Substitutions in a nanobody designed against chymotrypsin inhibitor-2

The target was chymotrypsin inhibitor-2, a small serine protease inhibitor from the grass family (Poaceae). The site consisted mostly of loops, with some adjoining strand residues. Structures and binding outcomes alike were computed, and none was checked by experiment.

Target sequence: MESGGVTAGVGAEKNSWPEVVGLSSEEAKKKIVENKPDASVHVVPADSFVTMDYNTGRVRVFVDSSDKVTKAPRIG

Starting nanobody: QLQLVESGGGLVQAGGSMRLSCAASRNDDDRIFGWHRQAPGKQRELVAKIRRTRTDYADSVKGRFTISRDNTKNTVYLQMNSLKVEDTAVYYCAAKYYGSTKSYWGQGTQVTVSS

The predicted pose of the binder on its target:
């Protein structure tokens, strides 16, 4: 079926990276920076609490104990 | 939307004990709950966290503080024993799902330990 990752005409700056779930933090960082070269990528343990602030330059990548991305990273 | 409300803070003498409560608006076994604190002039730091029965503590509170949860009451507790003046801080309850990008925070409760 049509890729759910491409919605023509949505005016979309990419704000999440579902395609990196299950990848290593290093692989995820590479893909994020390809799409958003100015991203400040923060690798964070999956059980860590984070602030409620919103930062348009930041992408947090939550990883499990095996360094695998647990949920789609997103801007914020 | 998850709401967290802390209670139980106040003034206590050094060497004393105090129990903080965090009432959560939802019952969910899969959430991780944590207690954080922020002392004057310092950054907010994790004190303890719990996921189901797994607990983890900051070195500075190991052996003195115990986190627990009662899912029938949607409440997480922090039992603080052998309190020291350096434990003086605003204590915040936090919650999230494992791996989630979103965390929820309470408004905090003041704990003041006097010598």
């Amino acid at each position: 079926m049509e890729s759910g990752g491409v919605t023509a005409g949505v005016g979309a700056e990419k704000n999440s990276w579902p395609e990196v779930v299950g990848l290593s933090s290093e692989e995820a960082k590479k893909k994020i920076v390809e799409n958003k070269p100015d991203a400040s990528v923060h690798v964070v343990p999956a059980d860590s609490f984070v602030t409620m602030d919103y930062n348009t330059g930041r992408v947090r990548v939550f990883v499990d104990s095996s360094d695998k991305v647990t949920k789609a990273p997103r801007i914020g | 939307q998850l709401q967290l409300v802390e209670s139980g803070g106040g003034l206590v003498q050094a060497g004393g004990s105090m129990r903080l409560s965090c009432a959560a608006s939802r019952n969910d076994d899969d959430r991780i709950f944590g207690w954080h604190r922020q002392a004057p002039g310092k950054q907010r730091e994790l004190v303890a966290k719990i996921r189901r029965t797994r607990t983890d503590y900051a070195d500075s509170v190991k052996g003195r503080f115990t986190i627990s949860r009662d899912n029938t009451k949607n409440t997480v507790y922090l039992q603080m024993n052998s309190l020291k003046v350096e434990d003086t801080a605003v204590y915040y309850c936090a919650a999230k799902y494992y791996g989630s990008t979103k965390s929820y925070w309470g408004q905090g409760t003041q704990v003041t330990v006097s010598s």

Residues are numbered sequentially along each chain, not by an antibody scheme. In the starting model, the binder's CDR3 lay along the target loop from Ala46 to Val50, while CDR1, CDR2 and framework residues met target Asp47 and Phe49. Each step made one substitution in the running best, initially the starting nanobody.

Step 1 was Lys96Gln in CDR3, where the lysine hydrogen-bonded to the backbone of target Ala46 and Ser48 and lay against Ser48 and Phe49. The prediction was a worse binder, and Lys96 stayed. The variant could not be placed reliably. Glutamine, shorter and uncharged, probably served those backbone carbonyls less well.

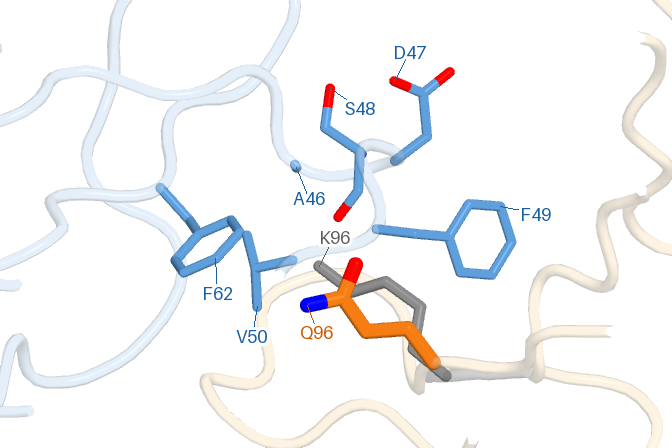
Lys96Gln superposed on the earlier pose near target Ala46, Ser48 and Phe49, with the old side chain gray, the new one orange and target residues blue. In every panel, a dashed line is a polar contact in that particular model; the description keeps to bonds found in a majority of the models.

Step 2, Tyr97Asp, replaced a CDR3 tyrosine that only grazed target Ala46. The variant's predicted affinity was far higher, and it became the running best. Asp97 itself just brushed target Ala46 and Lys71, but contacts shifted elsewhere. Binder Lys49 gained a hydrogen bond to the backbone of target Asp47, the backbone of binder Tyr98 gained one to target Lys71, and binder Thr101 traded target Phe62 for Val50. Hydrogen bonds from binder Gly99 to target Thr70 and binder Ser103 to target Val50 were lost. A negative charge near Lys71 may have helped the loop settle differently.

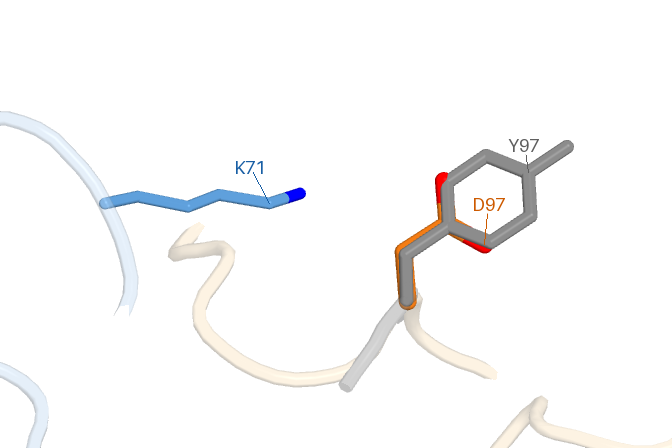
Tyr97Asp with target Lys71.

Step 3 introduced Ala94Ser at the base of CDR3, where the methyl group rested on target Phe49. This binder was expected to bind far less avidly than the running best and was dropped. No dependable pose emerged, but a hydroxyl may be costly to bury against an aromatic ring.

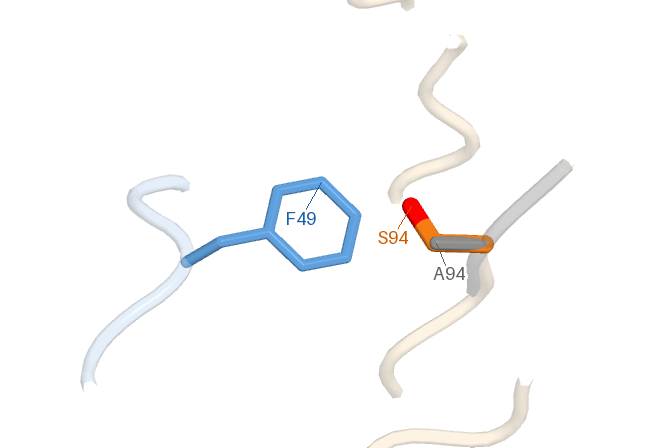
Ala94Ser superposed on the earlier pose, with target Phe49.

In step 4, Gly99Leu altered a CDR3 glycine that shared a backbone-to-backbone hydrogen bond with target Ala46. The variant was modelled as much the weaker binder and was discarded. Its position on the target was uncertain. Leucine may have crowded this close approach or disfavored a backbone conformation open to glycine.

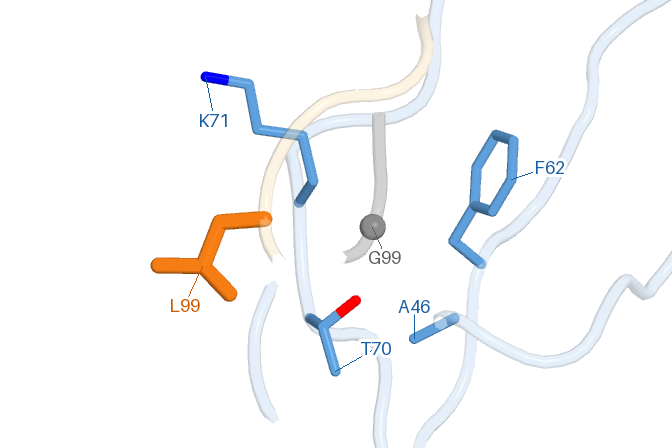
Gly99Leu with target Ala46, Phe62, Thr70 and Lys71.

Step 5 made Gly34Arg in CDR1, at a glycine in marginal contact with target Phe49. Computed binding was sharply down against the running best, so the glycine remained. The model gave no trustworthy complex, and a long, charged side chain plausibly intruded on the space occupied by Phe49.

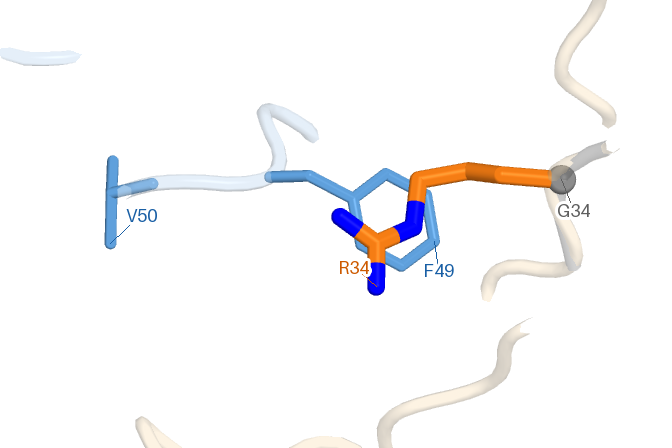
Gly34Arg superposed on the earlier pose, with target Phe49 and Val50.

Step 6, Gly99Ala, added a methyl group to the CDR3 glycine bonded to the backbone of target Ala46. The prediction was a far worse binder, which was not kept. Again the pose was unresolved. That so small an addition fared like leucine suggested a need for glycine's flexibility or its lack of a side chain.

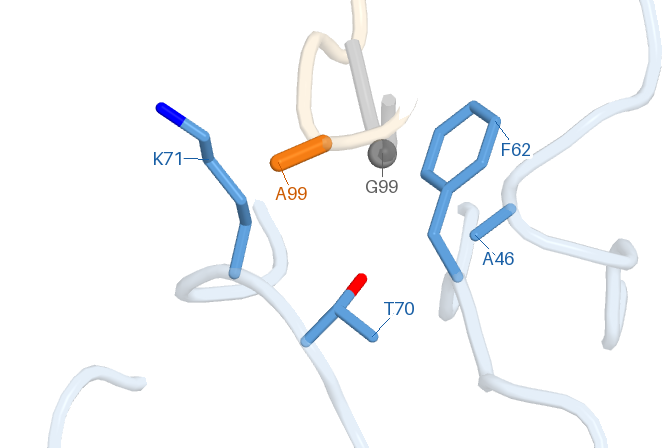
Gly99Ala with target Ala46, Phe62, Thr70 and Lys71.

Step 7 was Thr101Ala, at a CDR3 threonine then lying against target Val50. Modelled affinity was higher, and the variant, also carrying Asp97, became the running best. Ala101 contacted target Phe62 instead. A small nonpolar side chain may have fitted more easily against this strand residue.

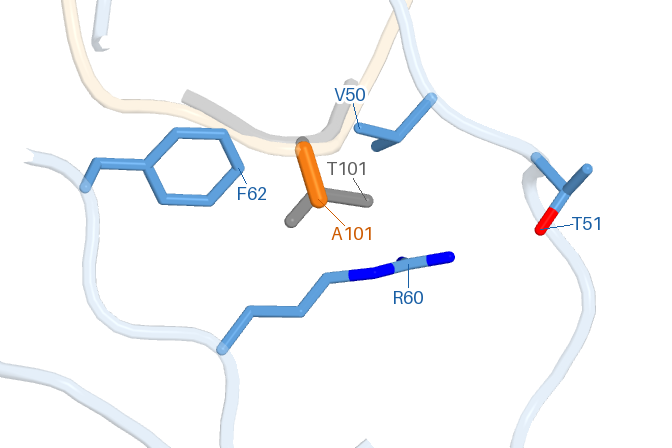
Thr101Ala with target Val50, Thr51, Arg60 and Phe62.

Step 8, Ser103Ala, removed the hydroxyl from a CDR3 serine that by now rested on target Phe49. The variant was expected to bind about as avidly as the running best, which stayed unchanged. Alanine kept the Phe49 contact, implying that the hydroxyl contributed little.

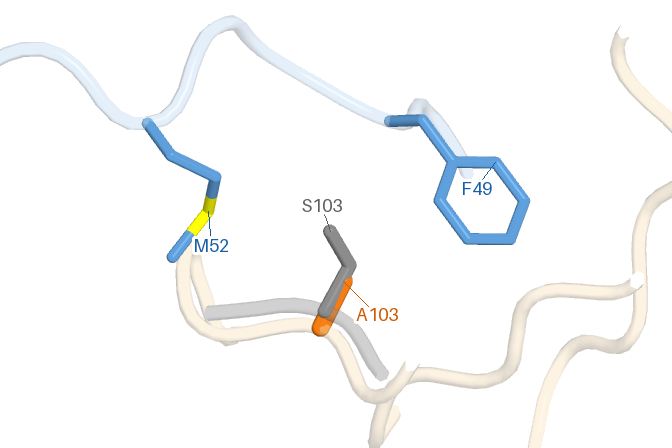
Ser103Ala with target Phe49 and Met52.

In step 9, Tyr98Val replaced a CDR3 tyrosine that lay against target Ala46, Asp47 and Thr70 and hydrogen-bonded through its own backbone to Lys71. The variant was predicted to be the weaker binder by far and was set aside. It had no well-defined pose. Valine probably could not cover the surface spanned by the ring.

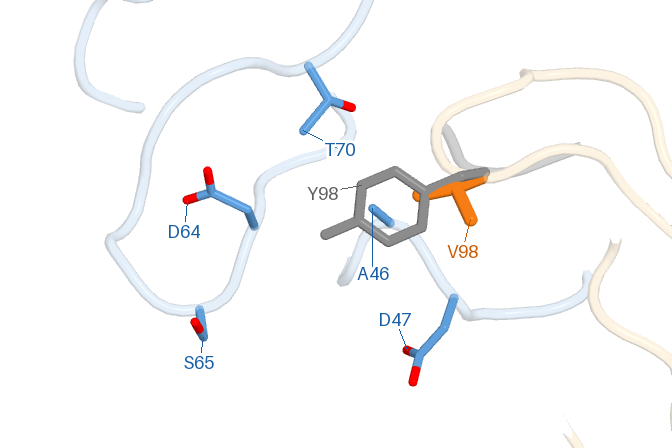
Tyr98Val with target Ala46, Asp47, Asp64, Ser65 and Thr70.

Step 10 made Gly34Met at the CDR1 glycine that skimmed target Phe49. Predicted binding fell steeply, and the running best stood. This variant could not be positioned with confidence either. Since uncharged methionine fared like arginine, bulk seemed a likelier cause than charge.

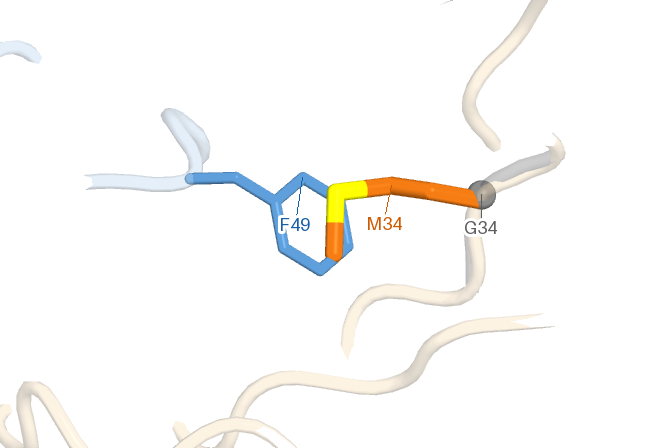
Gly34Met superposed on the earlier pose, with target Phe49.

Step 11 was Lys49Phe in the binder's CDR2, where the lysine formed a salt bridge with target Asp47 and a hydrogen bond to its backbone. The computed result was a far worse binder, so the lysine was retained. The new ring still touched Asp47 but made neither polar interaction, presumably leaving the carboxylate poorly compensated.

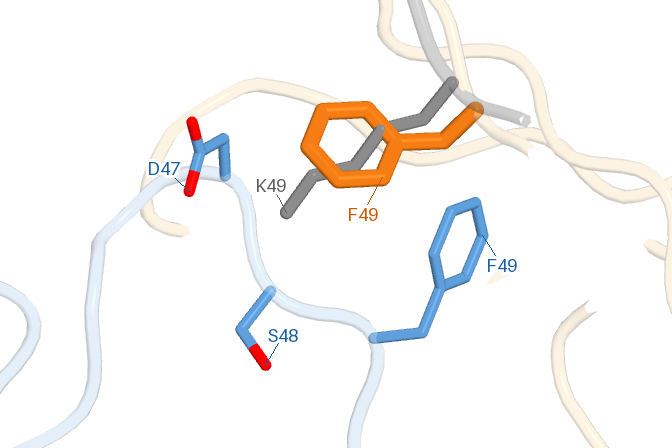
Binder Lys49Phe with target Asp47, Ser48 and Phe49.

Step 12, Ile32Leu, changed a CDR1 side chain seated against target Asp47 and Phe49. Predicted affinity was lower than that of the running best, and leucine was not adopted. Both contacts persisted, and binder Leu46 additionally reached target Phe49, so the contacts did not explain the decline. The shifted branch point may have fitted less well.

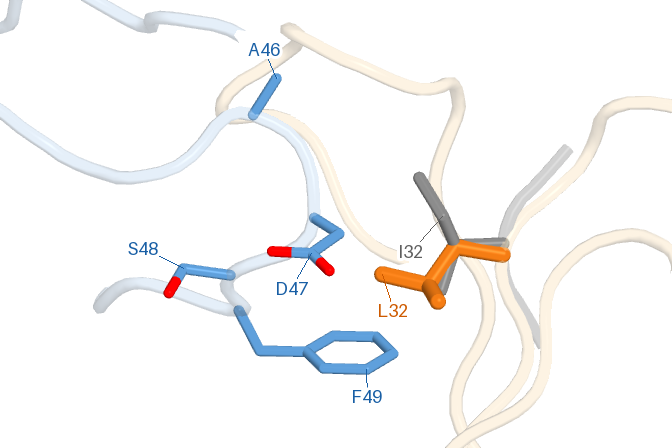
Ile32Leu with target Ala46, Asp47, Ser48 and Phe49.

Step 13 introduced Ser103Phe at the CDR3 serine adjoining target Phe49. This binder was expected to bind far less avidly than the running best and was rejected. Phe103 touched both Phe49 and Met52 of the target. Given that alanine had been tolerated, the ring was probably too large despite its added contact.

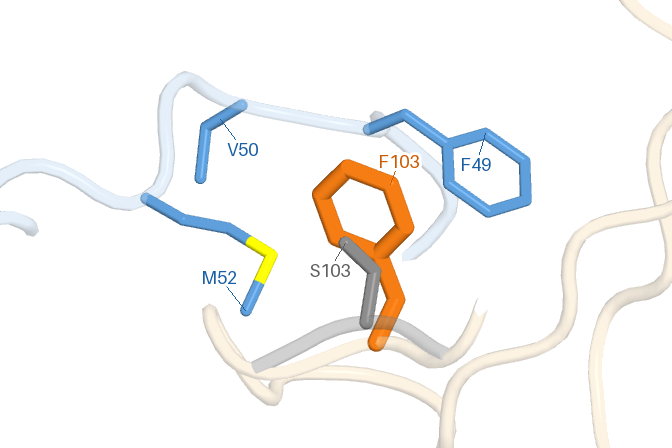
Ser103Phe with target Phe49, Val50 and Met52.

In step 14, Gly99Glu placed an acidic residue at the CDR3 glycine paired with the backbone of target Ala46. The variant was modelled as a much weaker binder, and Gly99 stayed. No reliable pose was found. As with leucine and alanine, losing glycine was the likely problem, whatever attraction nearby target Lys71 might have offered.

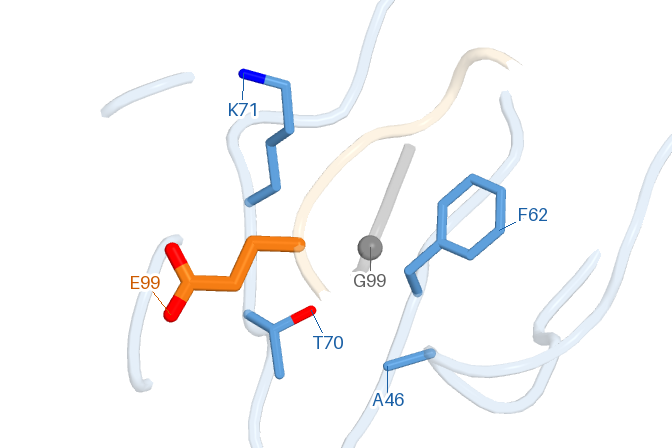
Gly99Glu with target Ala46, Phe62, Thr70 and Lys71.

Step 15, Ile32Val, shortened the CDR1 isoleucine that met target Asp47 and Phe49. Computed binding was up, and Val32 joined Asp97 and Ala101 in the running best. The contacts were unchanged and offered no explanation. Valine keeps the beta branching that leucine lacks, and may have preserved the fit with less crowding.

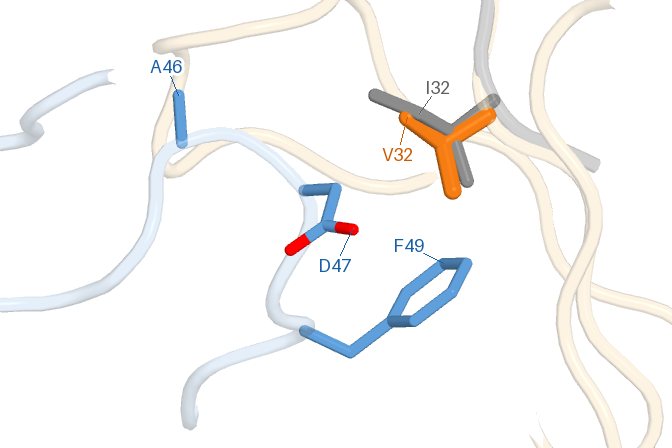
Ile32Val with target Ala46, Asp47 and Phe49.

Step 16 was Ser100Tyr, at a CDR3 serine in faint contact with target Phe62 and Lys71. The prediction was essentially no change in binding, and the serine was kept. Tyr100 leaned on target Lys71, while binder Tyr98 lost its backbone hydrogen bond to that residue. The two effects may have cancelled.

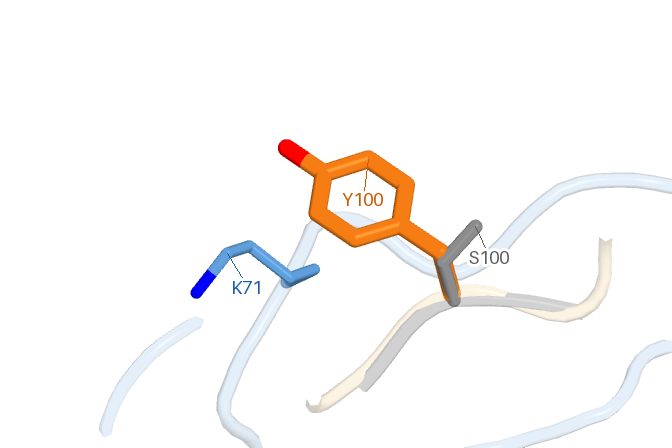
Ser100Tyr with target Lys71.

Step 17, Lys102Trp, replaced a CDR3 lysine that scarcely reached target Met52. Modelled affinity was far lower than that of the running best, which was retained. The variant's pose was uncertain, and the lysine's slight contact did not account for the loss. The bulky indole may have disturbed the loop.

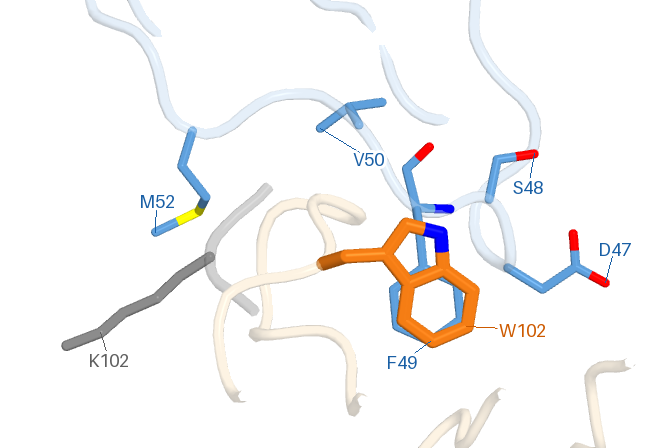
Lys102Trp superposed on the earlier pose, with target Phe49, Val50 and Met52.

Step 18 made Ser100Asp at the CDR3 serine bordering target Phe62 and Lys71. The variant was expected to bind about as avidly as the running best and was not carried forward. Asp100 formed a salt bridge with Lys71, perhaps too exposed to solvent to add much.

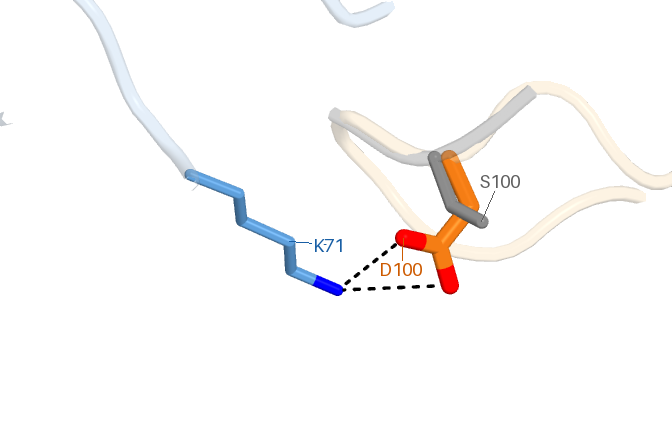
Ser100Asp with target Lys71.

The best design overall combined Ile32Val, Tyr97Asp and Thr101Ala. It was predicted to bind far better than the start, with a confidently modelled interface.

Final sequence: QLQLVESGGGLVQAGGSMRLSCAASRNDDDRVFGWHRQAPGKQRELVAKIRRTRTDYADSVKGRFTISRDNTKNTVYLQMNSLKVEDTAVYYCAAKDYGSAKSYWGQGTQVTVSS

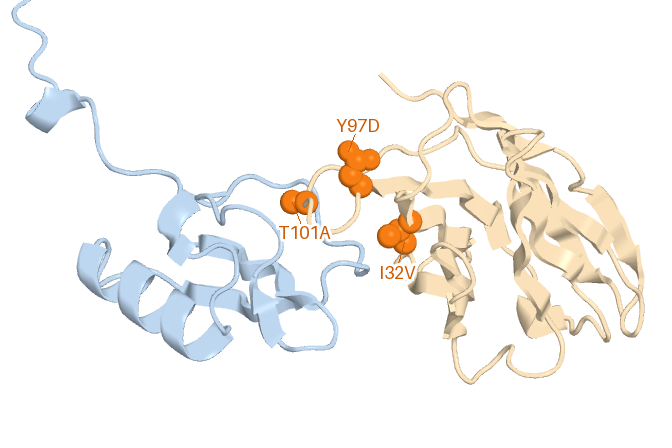
The final complex, with the target pale blue, the binder pale orange and side chains that differ from the start as orange spheres.

The predictions favored a binder that surrounded target Phe49 and satisfied the polar groups of the same loop. Binder Val32, His36, Ala94, Lys96 and Ser103 enclosed the ring, with preferences for a compact beta-branched residue at 32, glycine at nearby 34, alanine at 94 and serine or alanine at 103. On the polar side, they favored binder Lys49 against target Asp47, and binder Lys96 and Gly99 bonded to the loop's backbone, with the ring of binder Tyr98 alongside. Aspartate was preferred at binder position 97, near target Lys71, and alanine at 101, against target Phe62, while position 100 accepted serine, tyrosine or aspartate. The predictions disfavored every side chain tried at binder position 99, bulk at 34, 102 or 103, leucine at 32, a hydroxyl at 94, valine at 98 and the loss of either Lys49 or Lys96.